# Mutating a minibinder against an RND transporter

The binder covered a patch of strands and loops on an RND transporter from Pseudomonadota, possibly a single domain of it. This surface offered methionine side chains, exposed backbone and a rim of charges.

Target sequence: MSTDTMRHAMTAATQSDSVPKVNGEIRKVDTDTGKITIRHGEIPNLEMPAMTMVFRVASPDILSKVKTGDQVLFTAEKSNGALTVTSIELLPQK

Starting minibinder, 66 residues: SAYERFARAKTNEIRYLMRRYGLRSRRLQKAFEAFLYNVRMTSDIEALFPTFESVMRIIRRAIRLD

Predicted starting complex, target first:
């Protein structure tokens, strides 16, 4: 019986802060167009299954934090029709 | 262009299979929406192909379970 409802509810309840963090692997960083390609896990706030997708970035600084192959935790939102990475942090890798 | 022909062919293939097999799950619809967005966001077949493969994996599982 899955009685960890509180932990799952906390994840769902943090929807009031609007954007859960998602695991991903950076596939390409395109500084010329301000886009980043991420092989990501499910993105609940976008109802998006695990896919490889192209995103814009909310700040150019995001592009400089990462490179192809990096494992990350990131947030993304849809604003004015654009899928946009709003925050990103590197995960430790071997 | 080669990209445009590729994207159109893959878009048509997905639509055909969804219609042919009556596939209407929310998961599939959202994956297809993401694919269509990615078609507009890149002109690189190598960037689009993994997105297409993700949609097709969902489709094939739905067909096999039916």
């Amino acid at each position: 019986m899955s009685t960890d409802t509180m932990r799952h509810a906390m994840t769902a309840a943090t929807q009031s802060d609007s954007v859960p963090k998602v695991n991903g692997e950076i596939r390409k960083v395109d500084t010329d167009t301000g886009k980043i390609t991420i092989r990501h896990g499910e993105i609940p706030n976008l109802e998006m299954p695990a896919m490889t997708m192209v995103f814009r970035v909310a700040s150019p600084d995001i592009l400089s934090k990462v490179k192809t192959g990096d494992q990350v935790l990131f947030t993304a939102e849809k604003s004015n029709g654009a899928l946009t990475v709003t925050s990103i942090e590197l995960l430790p890798q071997k | 262009s080669a990209y445009e022909r590729f994207a159109r062919a893959k878009t048509n293939e997905i639509r055909y299979l969804m219609r042919r097999y009556g596939l209407r799950s929310r998961r599939l619809q959202k994956a297809f929406e993401a694919f269509l967005y990615n078609v507009r966001m890149t002109s690189d077949i190598e960037a689009l192909f993994p997105t297409f493969e993700s949609v097709m994996r969902i489709i094939r599982r739905a067909i096999r379970l039916d």

The binder's second and third helices lay across target residues Glu47 to Arg56. All structures and outcomes here were computed, not measured. Each mutant was compared with the template, the best design so far. Residues belong to the binder unless assigned to the target.

## 1. K30Y and M41Q

The predicted effect of K30Y with M41Q on binding was negative. Tyr30 replaced a salt bridge to target Glu47 with a hydrogen bond. Gln41 added a hydrogen bond to target Lys35 but lost packing against it and target Arg56. Either mutation could have been responsible.

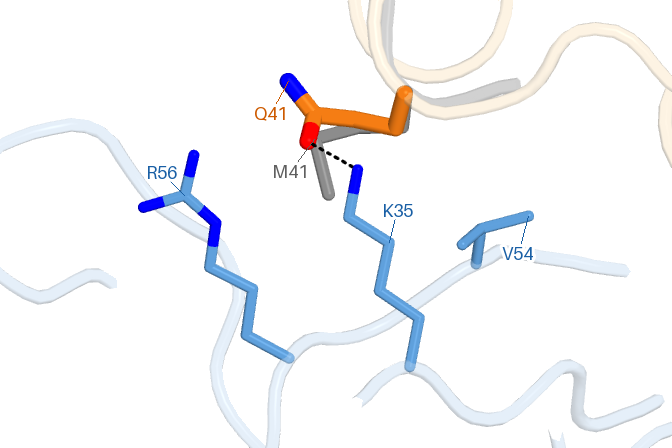
M41Q beside target Lys35, Val54 and Arg56, with the old side chain gray, the new one orange and target residues blue. Here and below, any dashes link polar atoms that lie close in one sampled model; the discussion ignores those that don't recur across predictions.

## 2. N38D and S54N

Taken together, N38D and S54N appeared to strongly disfavor predicted binding. Asn38 had hydrogen-bonded to the backbone of target Val54, and Ser54 had rested against target Met51. The mutant could not be placed reliably. Aspartate lacks asparagine's hydrogen-bond donor, one possible cause.

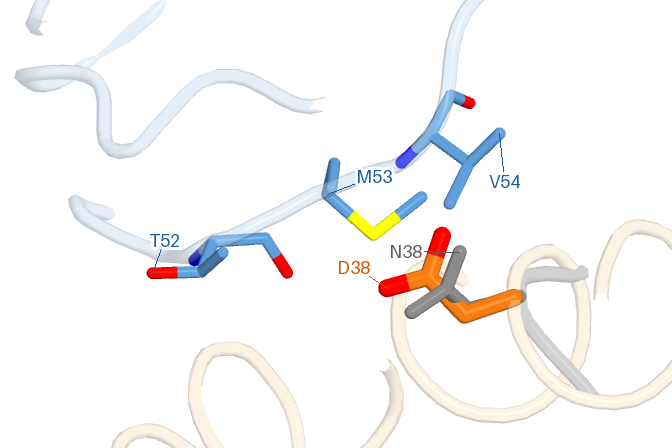
N38D laid onto the template's pose, near target Thr52, Met53 and Val54.

## 3. R27L and D44S

After R27L and D44S, the binder was predicted to hold the target far more tightly. Salt bridges to target Glu42 and Lys28 disappeared, and Leu27 only grazed target Pro49, but Ser54 gained a hydrogen bond to the backbone of target Thr52. Shedding peripheral charge pairs may have let the helices settle better. This mutant became the template.

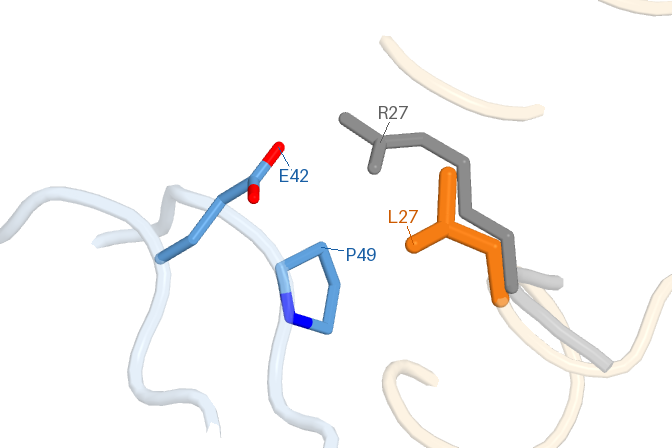
R27L with target Glu42 and Pro49.

## 4. L28V and L65A

Under L28V and L65A, modelled binding was worse. Neither position steadily touched the target before or after, yet Ala31 lost target Pro49 and Ala34 lost target Met48. The leucines may have supported the binder's own fold.

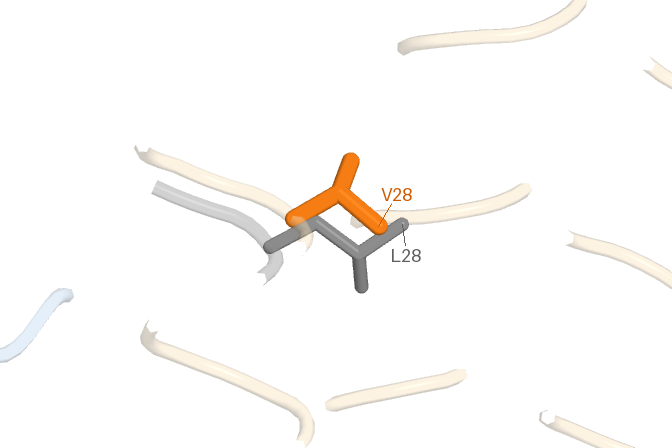
L28V, with no target residue close enough to draw.

## 5. F49R

F49R, placed in the template, seemed favorable to predicted binding. Neither phenylalanine nor arginine made a lasting target contact, so the contacts did not explain the gain. The mutation was carried forward.

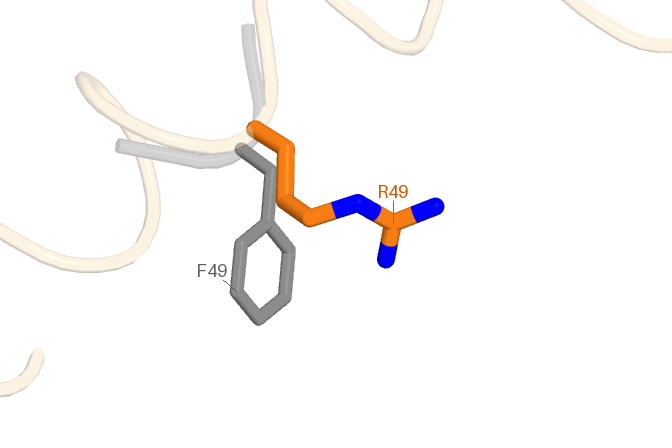
F49R, with no target residue within drawing range.

## 6. N38F and R57S

The computed effect of N38F with R57S was strongly negative. Phe38 still lay against target Met53 and Val54 but could not make asparagine's hydrogen bond to the backbone, a plausible cause. Position 57 stayed off the interface.

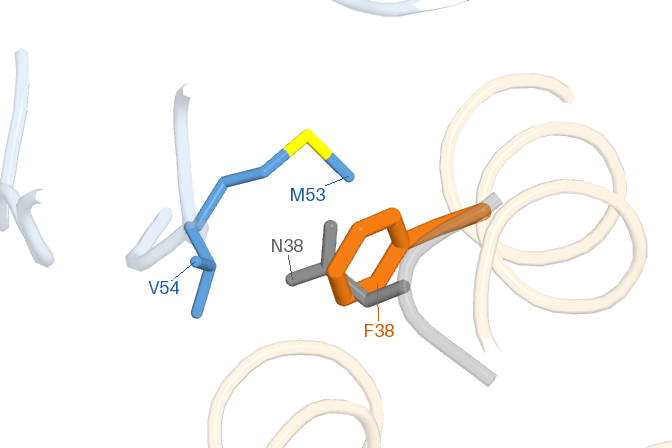
N38F with target Met53 and Val54.

## 7. E46D and T51K

As a pair, E46D and T51K appeared to sharply disfavor modelled binding. Glu46 had lacked a steady target partner, whereas Thr51 had hydrogen-bonded to the backbone of target Thr52. A long, charged lysine may not have fitted there, but no dependable pose emerged to show it.

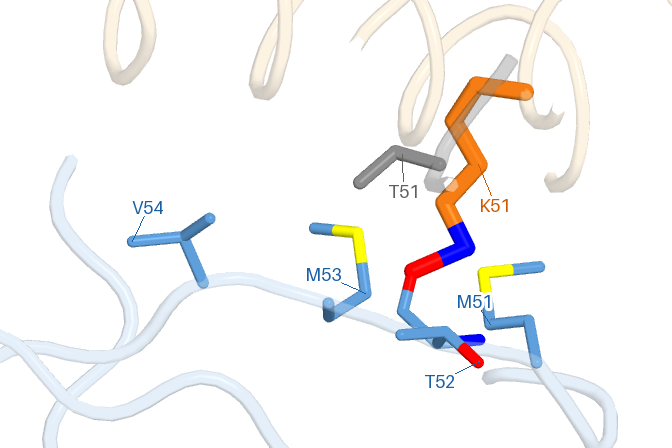
T51K near target Met51, Thr52, Met53 and Val54.

## 8. K30H and I58V

After K30H and I58V, the binder was expected to hold on about as tightly as the template. His30 touched target Glu47 without the salt bridge, and Val58 kept target Pro49. Tyr37 lost its contact with target Met53 and its hydrogen bond to target Leu83, apparently at little net cost.

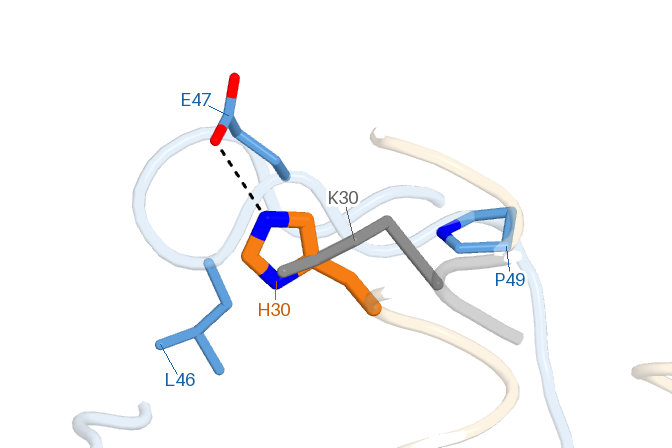
K30H with target Leu46, Glu47 and Pro49.

## 9. A31G and I58V

Under A31G and I58V, predicted binding was far worse. Ala31 had nestled against target Pro49 and Met51, which glycine scarcely reached, and position 58 lost target Pro49. Since mutant 8 had tolerated I58V, suspicion fell on glycine, which removes a packing methyl group and destabilizes helices.

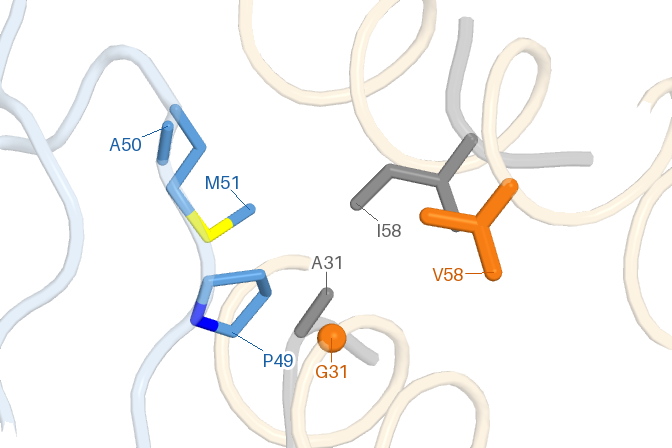
A31G and I58V with target Pro49, Ala50 and Met51.

## 10. I58M

In the template, I58M seemed inconsequential for computed binding. Methionine covered target Pro49 as isoleucine had, although Ala34 lost target Met48. This contact apparently accepted different nonpolar shapes.

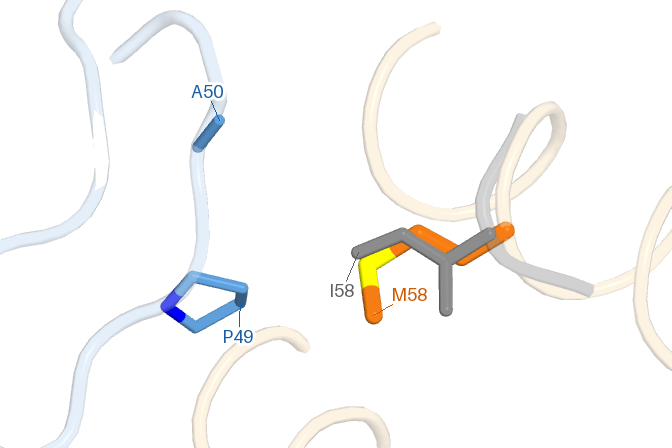
I58M beside target Pro49 and Ala50.

## 11. A31F and P50Q

The predicted effect of A31F with P50Q was heavily negative. Phe31 kept target Pro49 and Met51, while Gln50 traded packing against target Thr52 for a hydrogen bond to target Arg27. Lys30 lost its salt bridge, Ala34 lost target Met48, and Met41 moved from target Phe55 to Arg56. The bulky ring may have displaced the second helix.

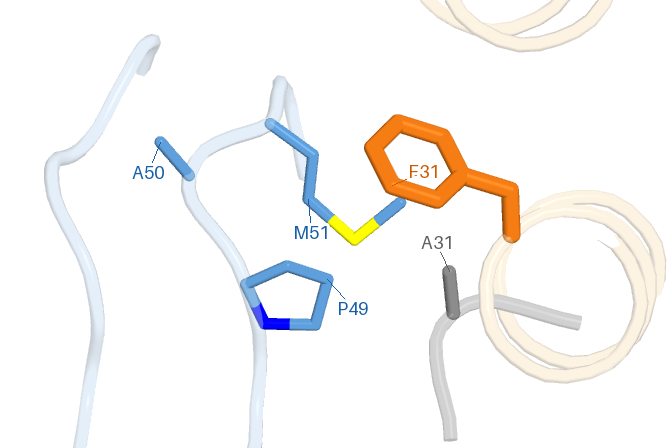
A31F with target Pro49, Ala50 and Met51.

## 12. E46I and A47V

Together, E46I and A47V appeared to greatly disfavor predicted binding. Position 46 still had no steady contact, and Val47 brushed target Lys28 and Thr37 as well as Val54. Ala34 lost target Met48 and Met41 again left target Phe55, suggesting that changes on the third helix disturbed the second.

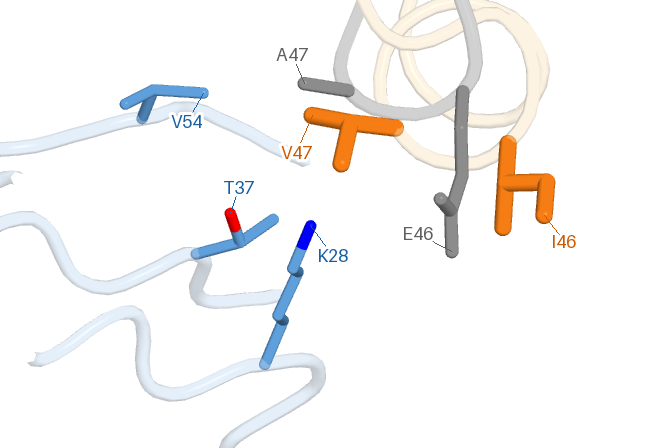
A47V and E46I with target Lys28, Thr37 and Val54.

## 13. P50H and S54I

After P50H and S54I, the modelled grip was far looser than the template's. His50 added hydrogen bonds to target Thr52 and reached target Arg39 and Met51. Ile54, however, lost serine's bond to the target backbone, and Asn38 and Met41 both lost packing. The new contacts apparently did not compensate.

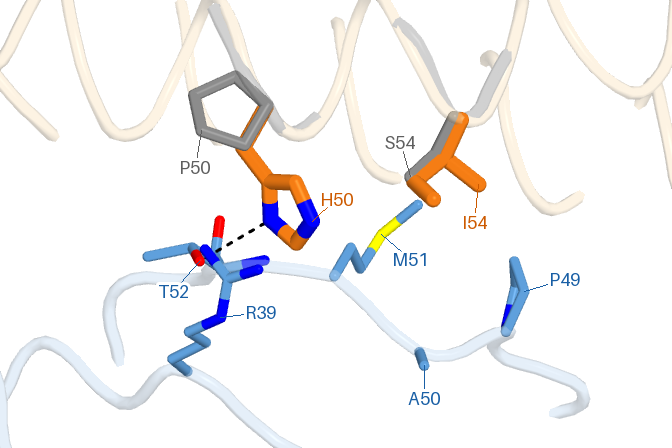
P50H and S54I near target Arg39, Met51 and Thr52, with the old binder laid onto the new pose.

## 14. E46F and I58P

Under E46F and I58P, computed binding was much worse. Phe46 merely skimmed target Lys28, positions 58 and 31 both lost target Pro49, and Met41 lost target Phe55. Proline, which interrupts backbone hydrogen bonding, may have distorted the third helix.

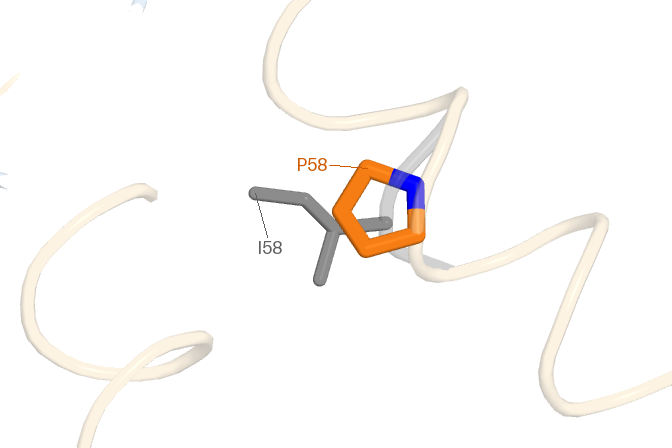
I58P with the old binder laid onto the new pose and no target residue near enough to draw.

## 15. T51N and R57F

T51N and R57F, placed in the template, seemed highly unfavorable to predicted binding. Asn51 kept the bond to the backbone of target Thr52, but Ser54 lost its own, and Ala31 lost target Pro49. Position 57 remained out of contact. Threonine's shape may have mattered alongside its hydrogen bond, though neither mutation was tested alone.

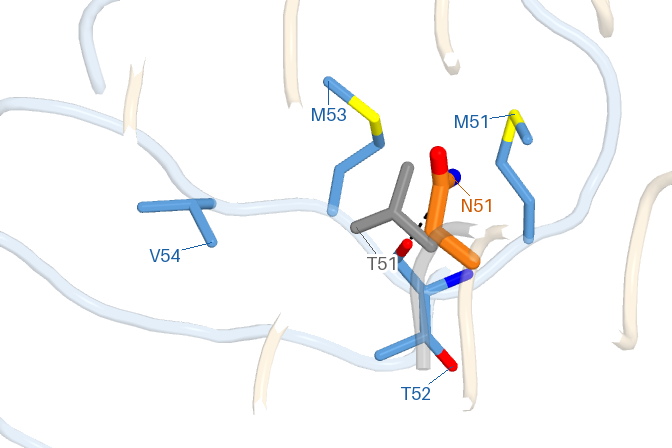
T51N with target Met51, Thr52, Met53 and Val54.

## 16. N38V

The modelled effect of N38V on binding was strongly negative. Valine retained target Met53 but lost both the packing and the backbone hydrogen bond at target Val54, while Met41 lost target Phe55. This single mutation isolated position 38 and, like the aspartate and phenylalanine mutants, suggested a need for asparagine's amide.

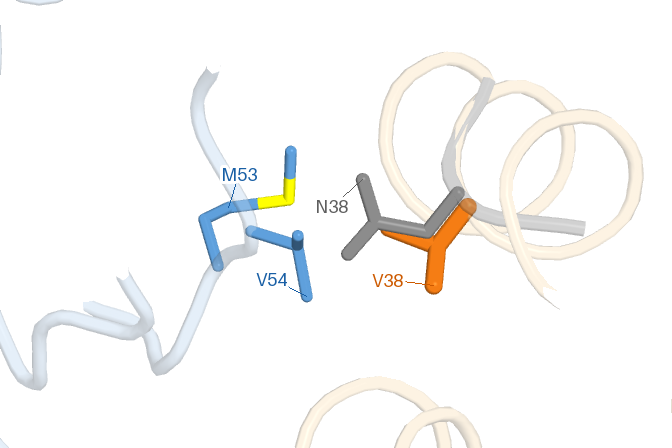
N38V beside target Met53 and Val54.

## 17. Y37I and D66Q

Taken together, Y37I and D66Q appeared to favor predicted binding. Ile37 gave up target Met53 and a hydrogen bond to the target backbone, but kept target Ala82 and Leu83 and added Lys78. Met41 shifted from target Val54 to Ala82, and position 66 stayed clear of the target. A compact aliphatic side chain may have suited this patch, although D66Q could have contributed. Both mutations entered the template.

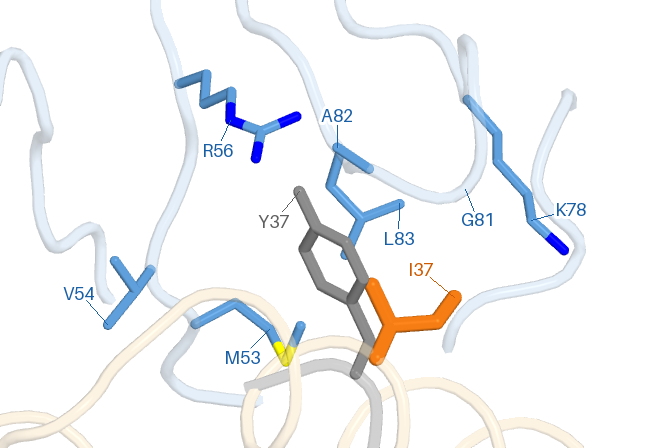
Y37I with target Met53, Lys78, Ala82 and Leu83.

## 18. P50K

After P50K, the binder was predicted to hold on about as tightly as the template. Lysine leaned on target Thr52 as proline had, so the ring seemed dispensable. The template kept Pro50.

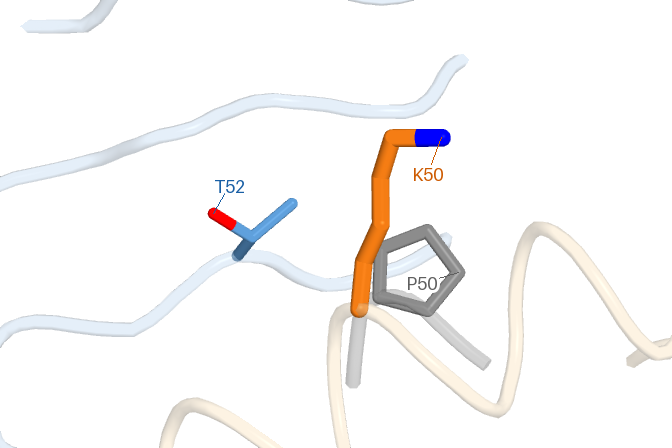
P50K beside target Thr52.

## 19. K30N and I58T

Under K30N and I58T, computed binding was essentially unaffected. Asn30 exchanged the salt bridge for hydrogen bonds to the backbone of target Leu46 and Glu47. Thr58 hardly reached target Pro49, while Leu27 gained target Glu47 and Met48. Gains and losses may have balanced, and the template stayed.

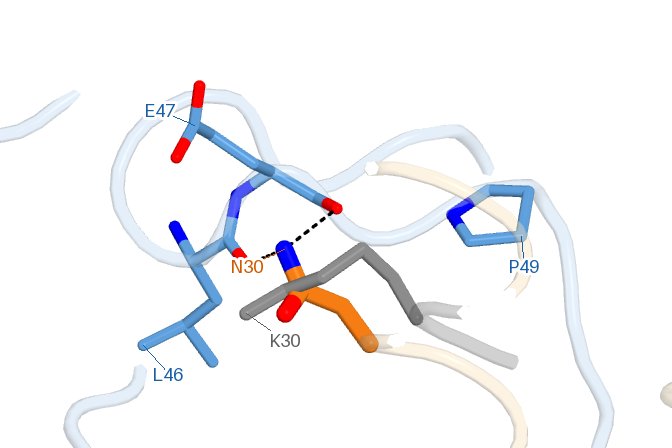
K30N with target Leu46, Glu47 and Pro49.

## What the predictions favored

Mutant 17 was the overall best, with far better predicted binding than the start. It carried R27L, Y37I, D44S, F49R and D66Q.

Final sequence: SAYERFARAKTNEIRYLMRRYGLRSRLLQKAFEAFLINVRMTSSIEALRPTFESVMRIIRRAIRLQ

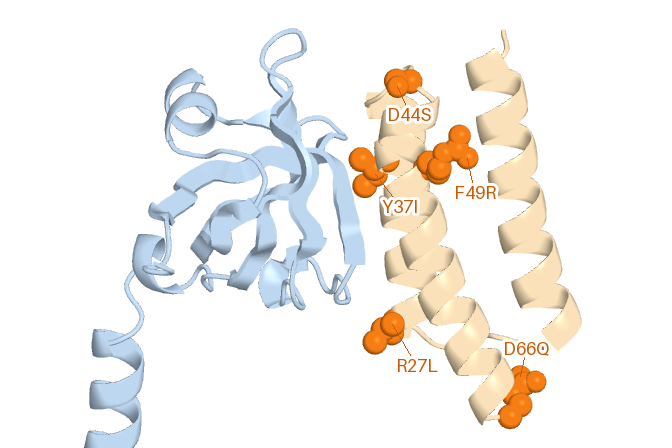
The final complex, with the target pale blue, the binder pale orange and side chains differing from the start as orange spheres.

The predictions favored small polar side chains bonded to the target's exposed backbone: Asn38 to target Val54, and Thr51 and Ser54 to target Thr52. Around these they favored close nonpolar packing, with Ala31 and Ala34 against the target's methionines, and Ile37 and Met41 on target Ala82 and Leu83. Many poor mutants lost the contact between Met41 and target Phe55.

Positions 30, 50 and 58 tolerated some variety, and the salt bridges from positions 27, 30 and 44 seemed expendable. The clearest thing to avoid was replacing Asn38. Paired mutations also cautioned against glycine or bulk at 31, larger side chains at 51 and 54, proline at 58, changes around 46 and 47, and trimming Leu28 and Leu65.